User: The target is a winged helix-turn-helix domain-containing protein from Bacillaceae.

Target sequence: MDKDNGFPNNKQLREATLIALEELGGSAKTQDINAKVIELLEIPEDIVKLPHPDGVCTLLDYRLRWARTDLKGIRSIENTKRGIWSLVHIQKNDFN

Starting antibody Fv, numbered sequentially along each chain: VH: QVQLQESGAEVMKPGASVKISCKATGYTFTDYFMEWVKQRPGHGLEWIGEIFPGDGFTYYNEKFKGKATFTADTSSNTAYMQLSSLTSEDSAVYYCARNDHEGNYWGQGTTLTVSS VL: DIELTQSPATLSVTPGDSVSLSCRASQSILWFLHWYQQKSHESPRLLIKYDSERESGIPSRFSGSGSGTDFTLSINSVETEDFGMYFCQQSEDEPRTFGGGTKLEIK

Modelled complex:
């Protein structure tokens, strides 16, 4: 994986999110997914700690929400419970 | 109501630089990506790249690296694109846009004419 | 870069006709394909996102289908306000790219 001097791009965040979910057994809490993504992409701590301007979450947490929204948009993941995301099981030509 | 207001049309000479602005209203400027798109007659639409004003990240189409530079002024909620070393190939309409899961919003376009 | 090839370049139709516009990607883009309409002297307008999801406020006569490399925008019973340019755009990889467009014009 290419290391850069800044934030991961959207494609990197999406792909790492899918890998994280797979490694976590196909379903996980948002915070566990995000922690795994940070590990997988080796995101520097100074990037991880950047605050979102609203002061509620980190900037990275906010960007990861957009990655999950993209993955939901293409039907790769679904929000199965509040704060729980799951891989969409697409086996044997099942459409979702 | 989300609105993106671009700066007015520009007529420039080859070799100059120009800075196009995009003022955002009706939403939190630092929370969303801002994209830039070039449209030339007969050449369709070209994605130039994007900036996330909240963290300052930029992604450029390789074709536009060295040509375009994005900045954002969070005190004025304004994104900027600077185009350098202008040539006739830079004559186009330039759009800023915010396209995400919450909506699709485009500026009115800025016409740049580079006269030889 | 991922190339998007739109066909046909021009469709000439009478209001009430149904049409299909094609967009083909040079490699798989999964469902990261979006459709835009652009009328004369206007900014582009998003119609369909993620292949088949209509944007809010878009009439149901517009629908999208496809996956991977082959995508179709269908307009069932074209109305006079539908004439203009249609572009596909992919967001699977950077740079994001647009197709060359299809012009929908009155016959």
């Amino acid at each position: 994986m290419d290391k850069d001097n800044g934030f991961p791009n959207n494609k990197q965040l999406r792909e790492a999110t899918l890998i994280a979910l797979e490694e976590l057994g196909g379903s996980a809490k948002t915070q566990d997914i995000n922690a795994k993504v940070i590990e997988l992409l080796e995101i520097p701590e100074d990037i991880v700690k950047l605050p979102h301007p609203d002061g509620v979450c980190t900037l990275l947490d906010y960007r990861l929400r957009w990655a999950r929204t993209d993955l939901k948009g293409i039907r790769s993941i679904e929000n199965t419970k509040r704060g729980i995301w799951s891989l969409v099981h697409i086996q044997k030509n099942d459409f979702n | 109501q989300v609105q993106l207001q671009e700066s007015g049309a520009e007529v420039m000479k080859p070799g100059a630089s120009v800075k196009i602005s995009c003022k955002a209203t009706g939403y939190t400027f630092t929370d969303y990506f801002m994209e830039w798109v070039k449209q030339r007659p007969g050449h369709g639409l070209e994605w130039i790249g994007e900036i996330f004003p909240g963290d300052g990240f930029t992604y450029y189409n390789e074709k536009f690296k060295g040509k375009a530079t994005f900045t954002a002024d969070t005190s004025s909620n304004t994104a900027y694109m600077q185009l350098s070393s202008l040539t006739s190939e830079d004559s186009a309409v330039y759009y800023c846009a915010r396209n995400d899961h919450e909506g699709n919003y485009w500026g009115q376009g800025t016409t740049l004419t580079v006269s030889s | 870069d991922i190339e998007l090839t739109q066909s046909p370049a021009t469709l000439s139709v009478t209001p009430g006709d149904s049409v299909s516009l094609s967009c083909r990607a040079s490699q798989s883009i999964l469902w990261f394909l979006h459709w835009y309409q652009q009328k004369s002297h206007e900014s582009p307008r998003l119609l369909i996102k993620y292949d088949s999801e209509r944007e809010s406020g878009i009439p149901s006569r517009f629908s999208g289908s496809g996956s991977g490399t082959d995508f179709t925008l269908s307009i069932n019973s074209v109305e006079t306000e539908d004439f203009g340019m249609y572009f596909c755009q992919q967001s699977e990889d950077e740079p994001r790219t647009f197709g060359g467009g299809t012009k929908l014009e009155i016959k």

Model: All structures and binding effects described here come from computational prediction, not laboratory measurement.

User: VH D31 makes a backbone hydrogen bond to the target's Y62. Would VH D31→F hurt the binder's grip?

Model: No, it is predicted to improve it. The pose shifts, and F31 lies against the target's H52, P53 and D54, with a backbone hydrogen bond to H52. VH F52 trades Y62 for P53, and VH F57 reaches N5. The ring probably covers this target loop better than a small acid can. This variant becomes the parent sequence.

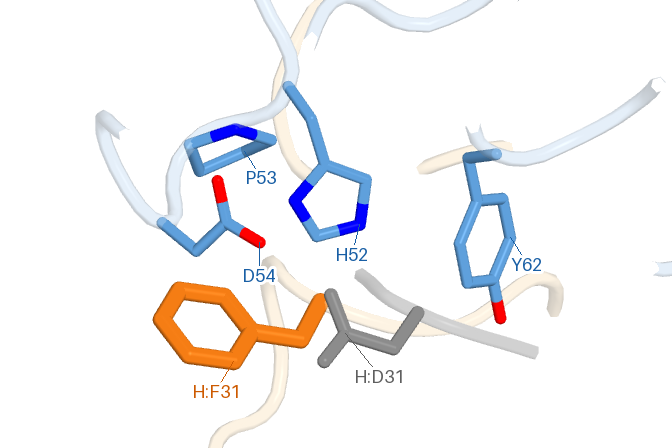
VH D31→F by the target's H52, P53, D54 and Y62, with the old side chain gray, the new one orange and target residues blue. Each close-up shows one of several predicted models, with close polar atoms joined by dashes; some don't hold up in repeat predictions, and the text doesn't count them.

User: VL L30 rests on the target's I74. Is VL L30→V a good or bad idea for binding?

Model: Bad: predicted binding drops sharply, and the model cannot place the binder reliably. Valine is shorter and branches closer to the backbone, which might disturb CDR-L1, but no contacts confirm that.

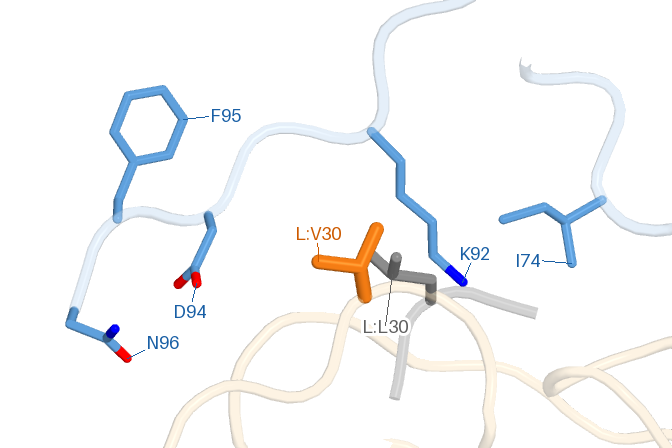
VL L30→V with the target's I74, K92, D94, F95 and N96.

User: VH Y59 touches the target's M1 and D2. With VH Y59→T, does the binder become less sticky?

Model: Yes, far less in the prediction, which finds no dependable binding arrangement. Threonine probably lacks the reach and broad surface that tyrosine offers the target's N-terminus.

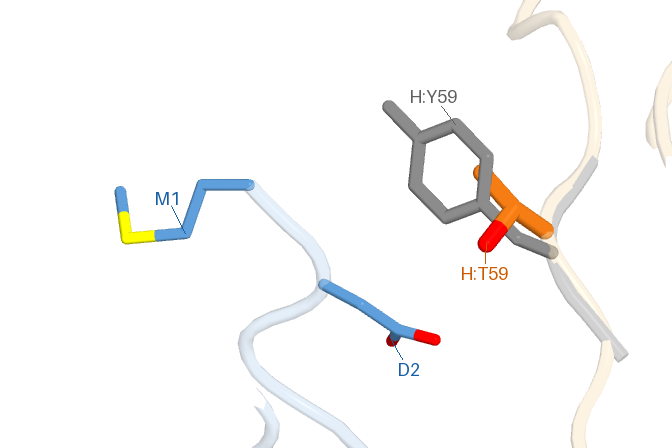
VH Y59→T, overlaid on the parent's pose, near the target's M1 and D2.

User: VL E92 forms salt bridges with the target's K11 and R14 and a backbone hydrogen bond to R14, though it also lies near the acidic E15. Is VL E92→Y harmful or helpful?

Model: Very harmful, according to the model, and the docking becomes uncertain. Losing the charge that pairs with two basic residues likely outweighs any relief from repulsion by E15.

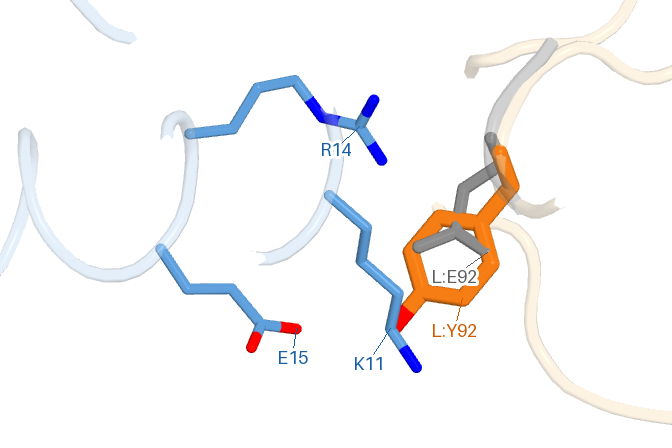
VL E92→Y beside the target's K11, R14 and E15.

User: VH D55 only grazes the target's L59 in the parent sequence. Would VH D55→I weaken the grip?

Model: No, the computed grip improves. I55 settles against L59, and VH F57 gains the target's L50 and L59, while VH T30 lets go of P53. A hydrophobic side chain plausibly suits this leucine patch better than a carboxylate, which is costly to strip of water. The substitution joins the parent sequence.

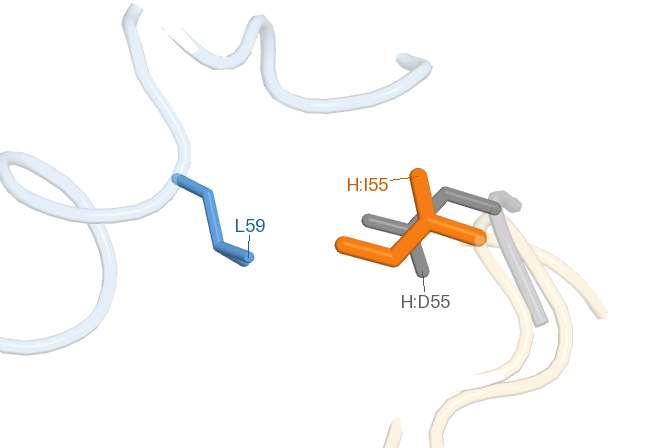
VH D55→I next to the target's L59.

User: VL E53 has no consistent contact with the target. Good idea or bad, VL E53→Q?

Model: Neither, as predicted binding holds steady. Q53 hydrogen-bonds to the backbone of the target's G73, while the backbone bond between VH T58 and the target's N5 disappears. The two may offset each other, and the parent keeps E53.

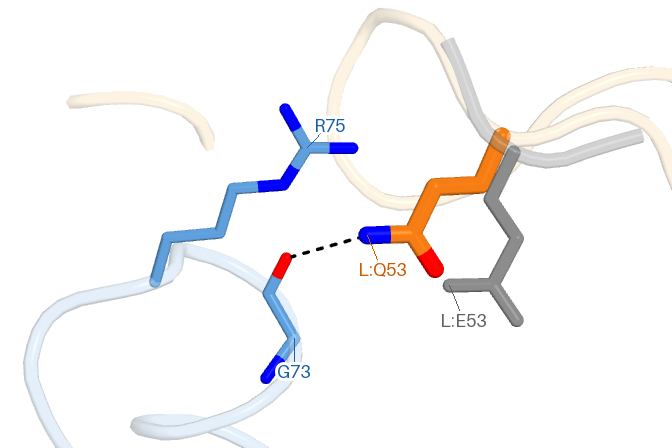
VL E53→Q near the target's G73 and R75.

User: VH I55 now sits against the target's L59. Does VH I55→P make the binder less sticky?

Model: Yes, it is expected to be much less sticky. P55 still meets L59, so the contacts do not explain the drop. Proline restricts the backbone and lacks an amide hydrogen, which may strain this CDR-H2 turn.

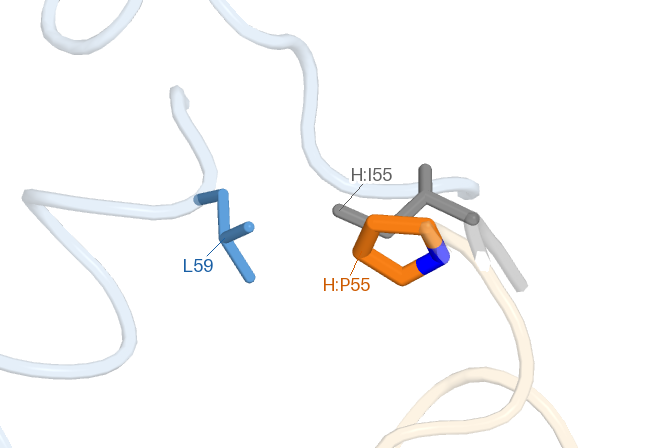
VH I55→P beside the target's L59.

User: VH F31 covers the target's H52, P53 and D54, and in the current parent its backbone bonds to H52 and Y62. Does VH F31→W harm or help the complex?

Model: It is roughly neutral in the model. W31 covers the same three residues and keeps the H52 bond, though not the one to Y62. A single ring seems sufficient, so F31 stays.

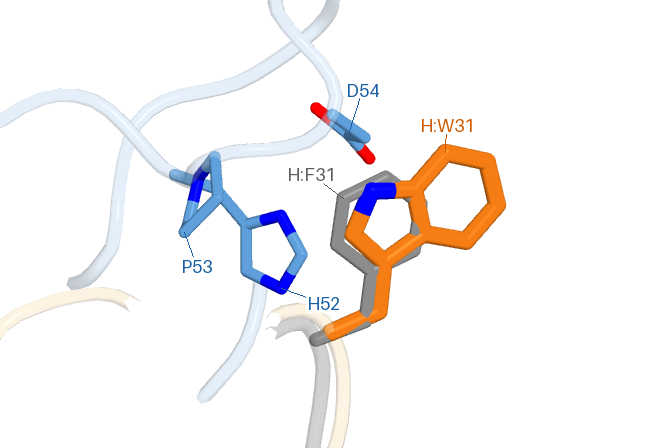
VH F31→W against the target's H52, P53 and D54.

User: VL F32 contacts the target's R14, D70 and I74. Would VL F32→Y hurt the hold on the target?

Model: Yes, it is predicted to weaken binding greatly, leaving no trustworthy placement. Tyrosine adds only a hydroxyl, so the site may be too snug for it, or may bury it without a partner.

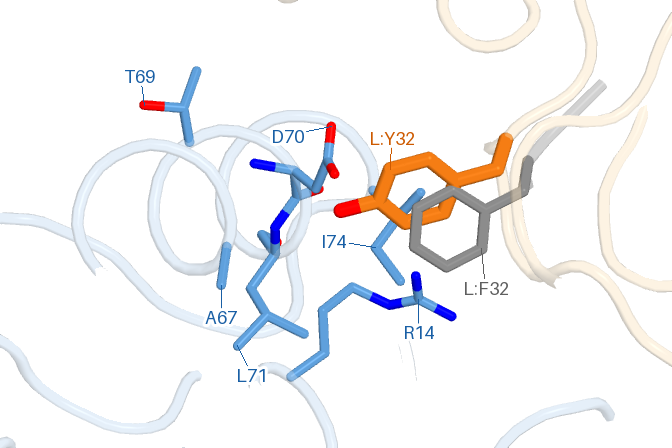
VL F32→Y, overlaid on the parent's pose, among the target's R14, A67, T69, D70, L71 and I74.

User: VH T58 hydrogen-bonds through its backbone to the target's N5. Is VH T58→V a good idea or a bad one?

Model: Neither, really: computed affinity is about the same. V58 keeps the bond and has a similar shape, suggesting that the threonine hydroxyl matters little. The parent retains T58.

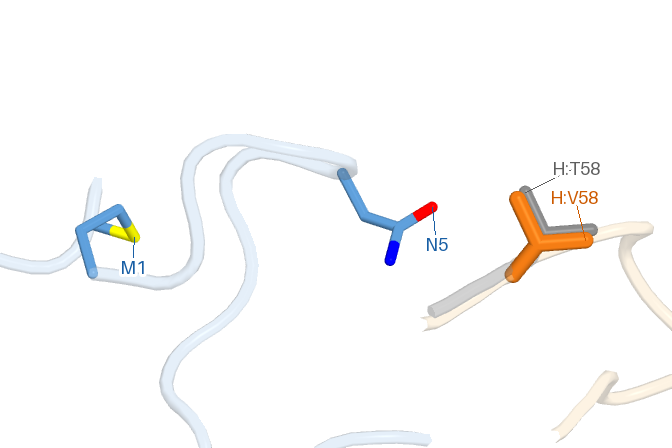
VH T58→V near the target's M1 and N5.

User: VH F57 lies against the target's N5, F7, L50 and L59. With VH F57→M, is the binder less sticky?

Model: No, it is modelled as about equally sticky. M57 keeps all but L50, while VH Y59 gains contact with the target's N9 and R63 and a hydrogen bond to the P8 backbone. A flexible hydrophobic chain apparently can stand in for the ring, but the parent keeps F57.

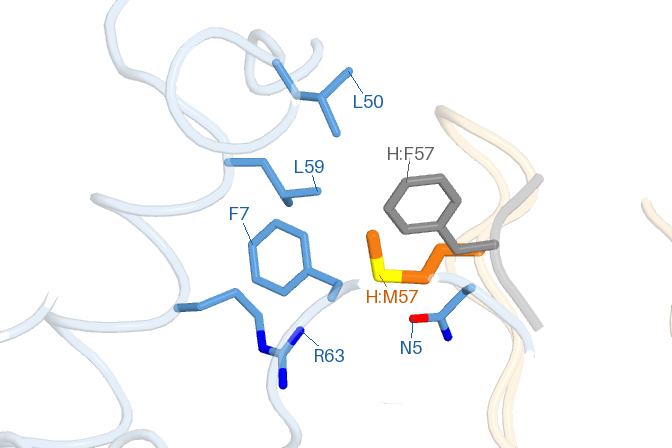
VH F57→M with the target's N5, F7, L50, L59 and R63.

User: VL W31 leans on the target's I74 and K92. Is VL W31→R harmful or helpful?

Model: Helpful, the prediction says. R31 gives up K92, but touches I74 and R75 and hydrogen-bonds to the I74 backbone. Arginine can lay its aliphatic stem on a hydrophobic residue while donating a hydrogen bond, which may outweigh the like charge of R75. R31 enters the parent sequence.

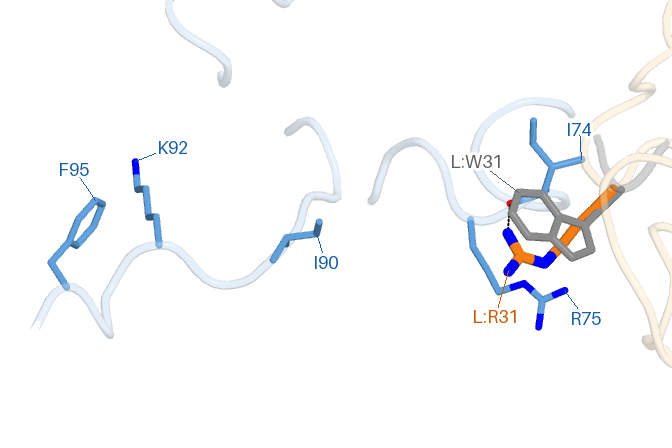
VL W31→R with the target's I74, R75, I90, K92 and F95.

User: VH G54 just brushes the target's P53. Would VH G54→L loosen the grip?

Model: Yes, predicted binding is far weaker. L54 and VH T30 both press on P53, and VL S52 bonds to the target's R75, but VL R31 loses its hydrogen bond to I74. The turn may need glycine's backbone freedom, or the bulk may tilt the binder. Added contact alone is evidently not enough.

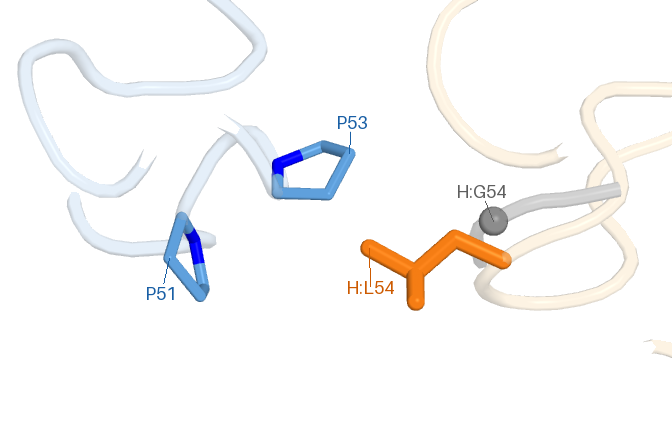
VH G54→L near the target's P51 and P53.

User: VL L30 still rests on the target's I74. What about VL L30→Y, good idea or bad?

Model: Neither, with little change in expected binding. Y30 hardly reaches I74, and VL S52 gains a hydrogen bond to the target's R75. Close contact with I74 thus seems dispensable here, so valine's problem may be its shape, although it was tried in an earlier parent. L30 remains.

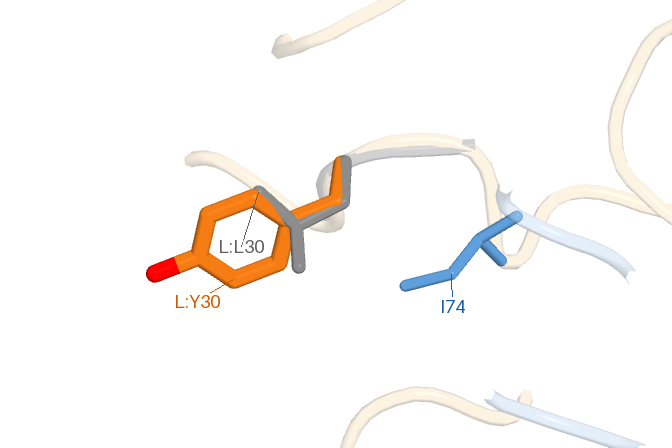
VL L30→Y beside the target's I74.

User: VL Y50 lies over the target's D70, G73 and I74 and hydrogen-bonds to D70. Does VL Y50→F make the binder less sticky?

Model: No, predicted stickiness is about equal. F50 loses the D70 bond but keeps the packing and gains a backbone hydrogen bond to the target's R75. VL S52 also bonds to R75, and VH T30 regains P53. The ring seems to matter more than the hydroxyl. The parent keeps Y50.

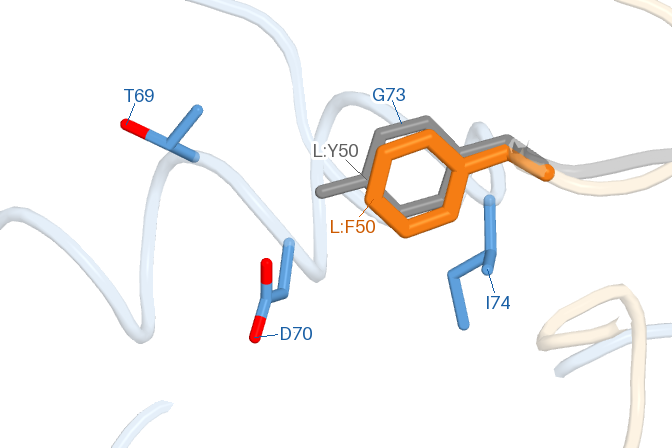
VL Y50→F over the target's T69, D70, G73 and I74.

User: Which design comes out best overall?

Model: The one carrying VH D31→F + VH D55→I + VL W31→R. Its predicted binding is far better than the starting design's, and its interface is modelled with confidence.

Final sequence: VH: QVQLQESGAEVMKPGASVKISCKATGYTFTFYFMEWVKQRPGHGLEWIGEIFPGIGFTYYNEKFKGKATFTADTSSNTAYMQLSSLTSEDSAVYYCARNDHEGNYWGQGTTLTVSS VL: DIELTQSPATLSVTPGDSVSLSCRASQSILRFLHWYQQKSHESPRLLIKYDSERESGIPSRFSGSGSGTDFTLSINSVETEDFGMYFCQQSEDEPRTFGGGTKLEIK

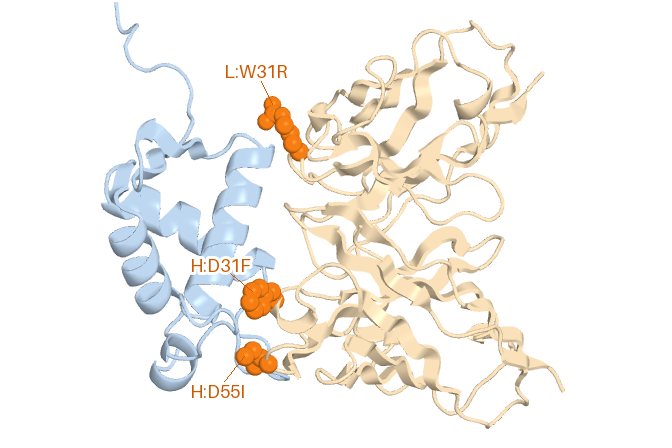
The whole final complex, with the target pale blue, the binder pale orange and side chains that differ from the start as orange spheres.

User: What does this target want from a binder?

Model: On VH, the predictions favor an aromatic ring at 31 against the target's H52 to D54 loop, and hydrophobic F52, I55 and F57 or M57 around its L59. They favor keeping VH Y59 by the target's N-terminus and R63. VH F33 also meets R63, VH H101 and E102 meet W66, and VH K65 pairs with D4, though none of these is varied.

On VL, they favor phenylalanine at 32 and an aromatic ring at 50 over the target's D70 and I74, arginine at 31 bonding to the I74 backbone, and an acid at 92 facing K11 and R14. Two unvaried acids add salt bridges, VL D93 to K11 and VL D51 to R75.

The predictions argue against leucine in place of VH G54, proline at VH 55, threonine at VH 59, valine at VL 30, and tyrosine at either VL 32 or VL 92.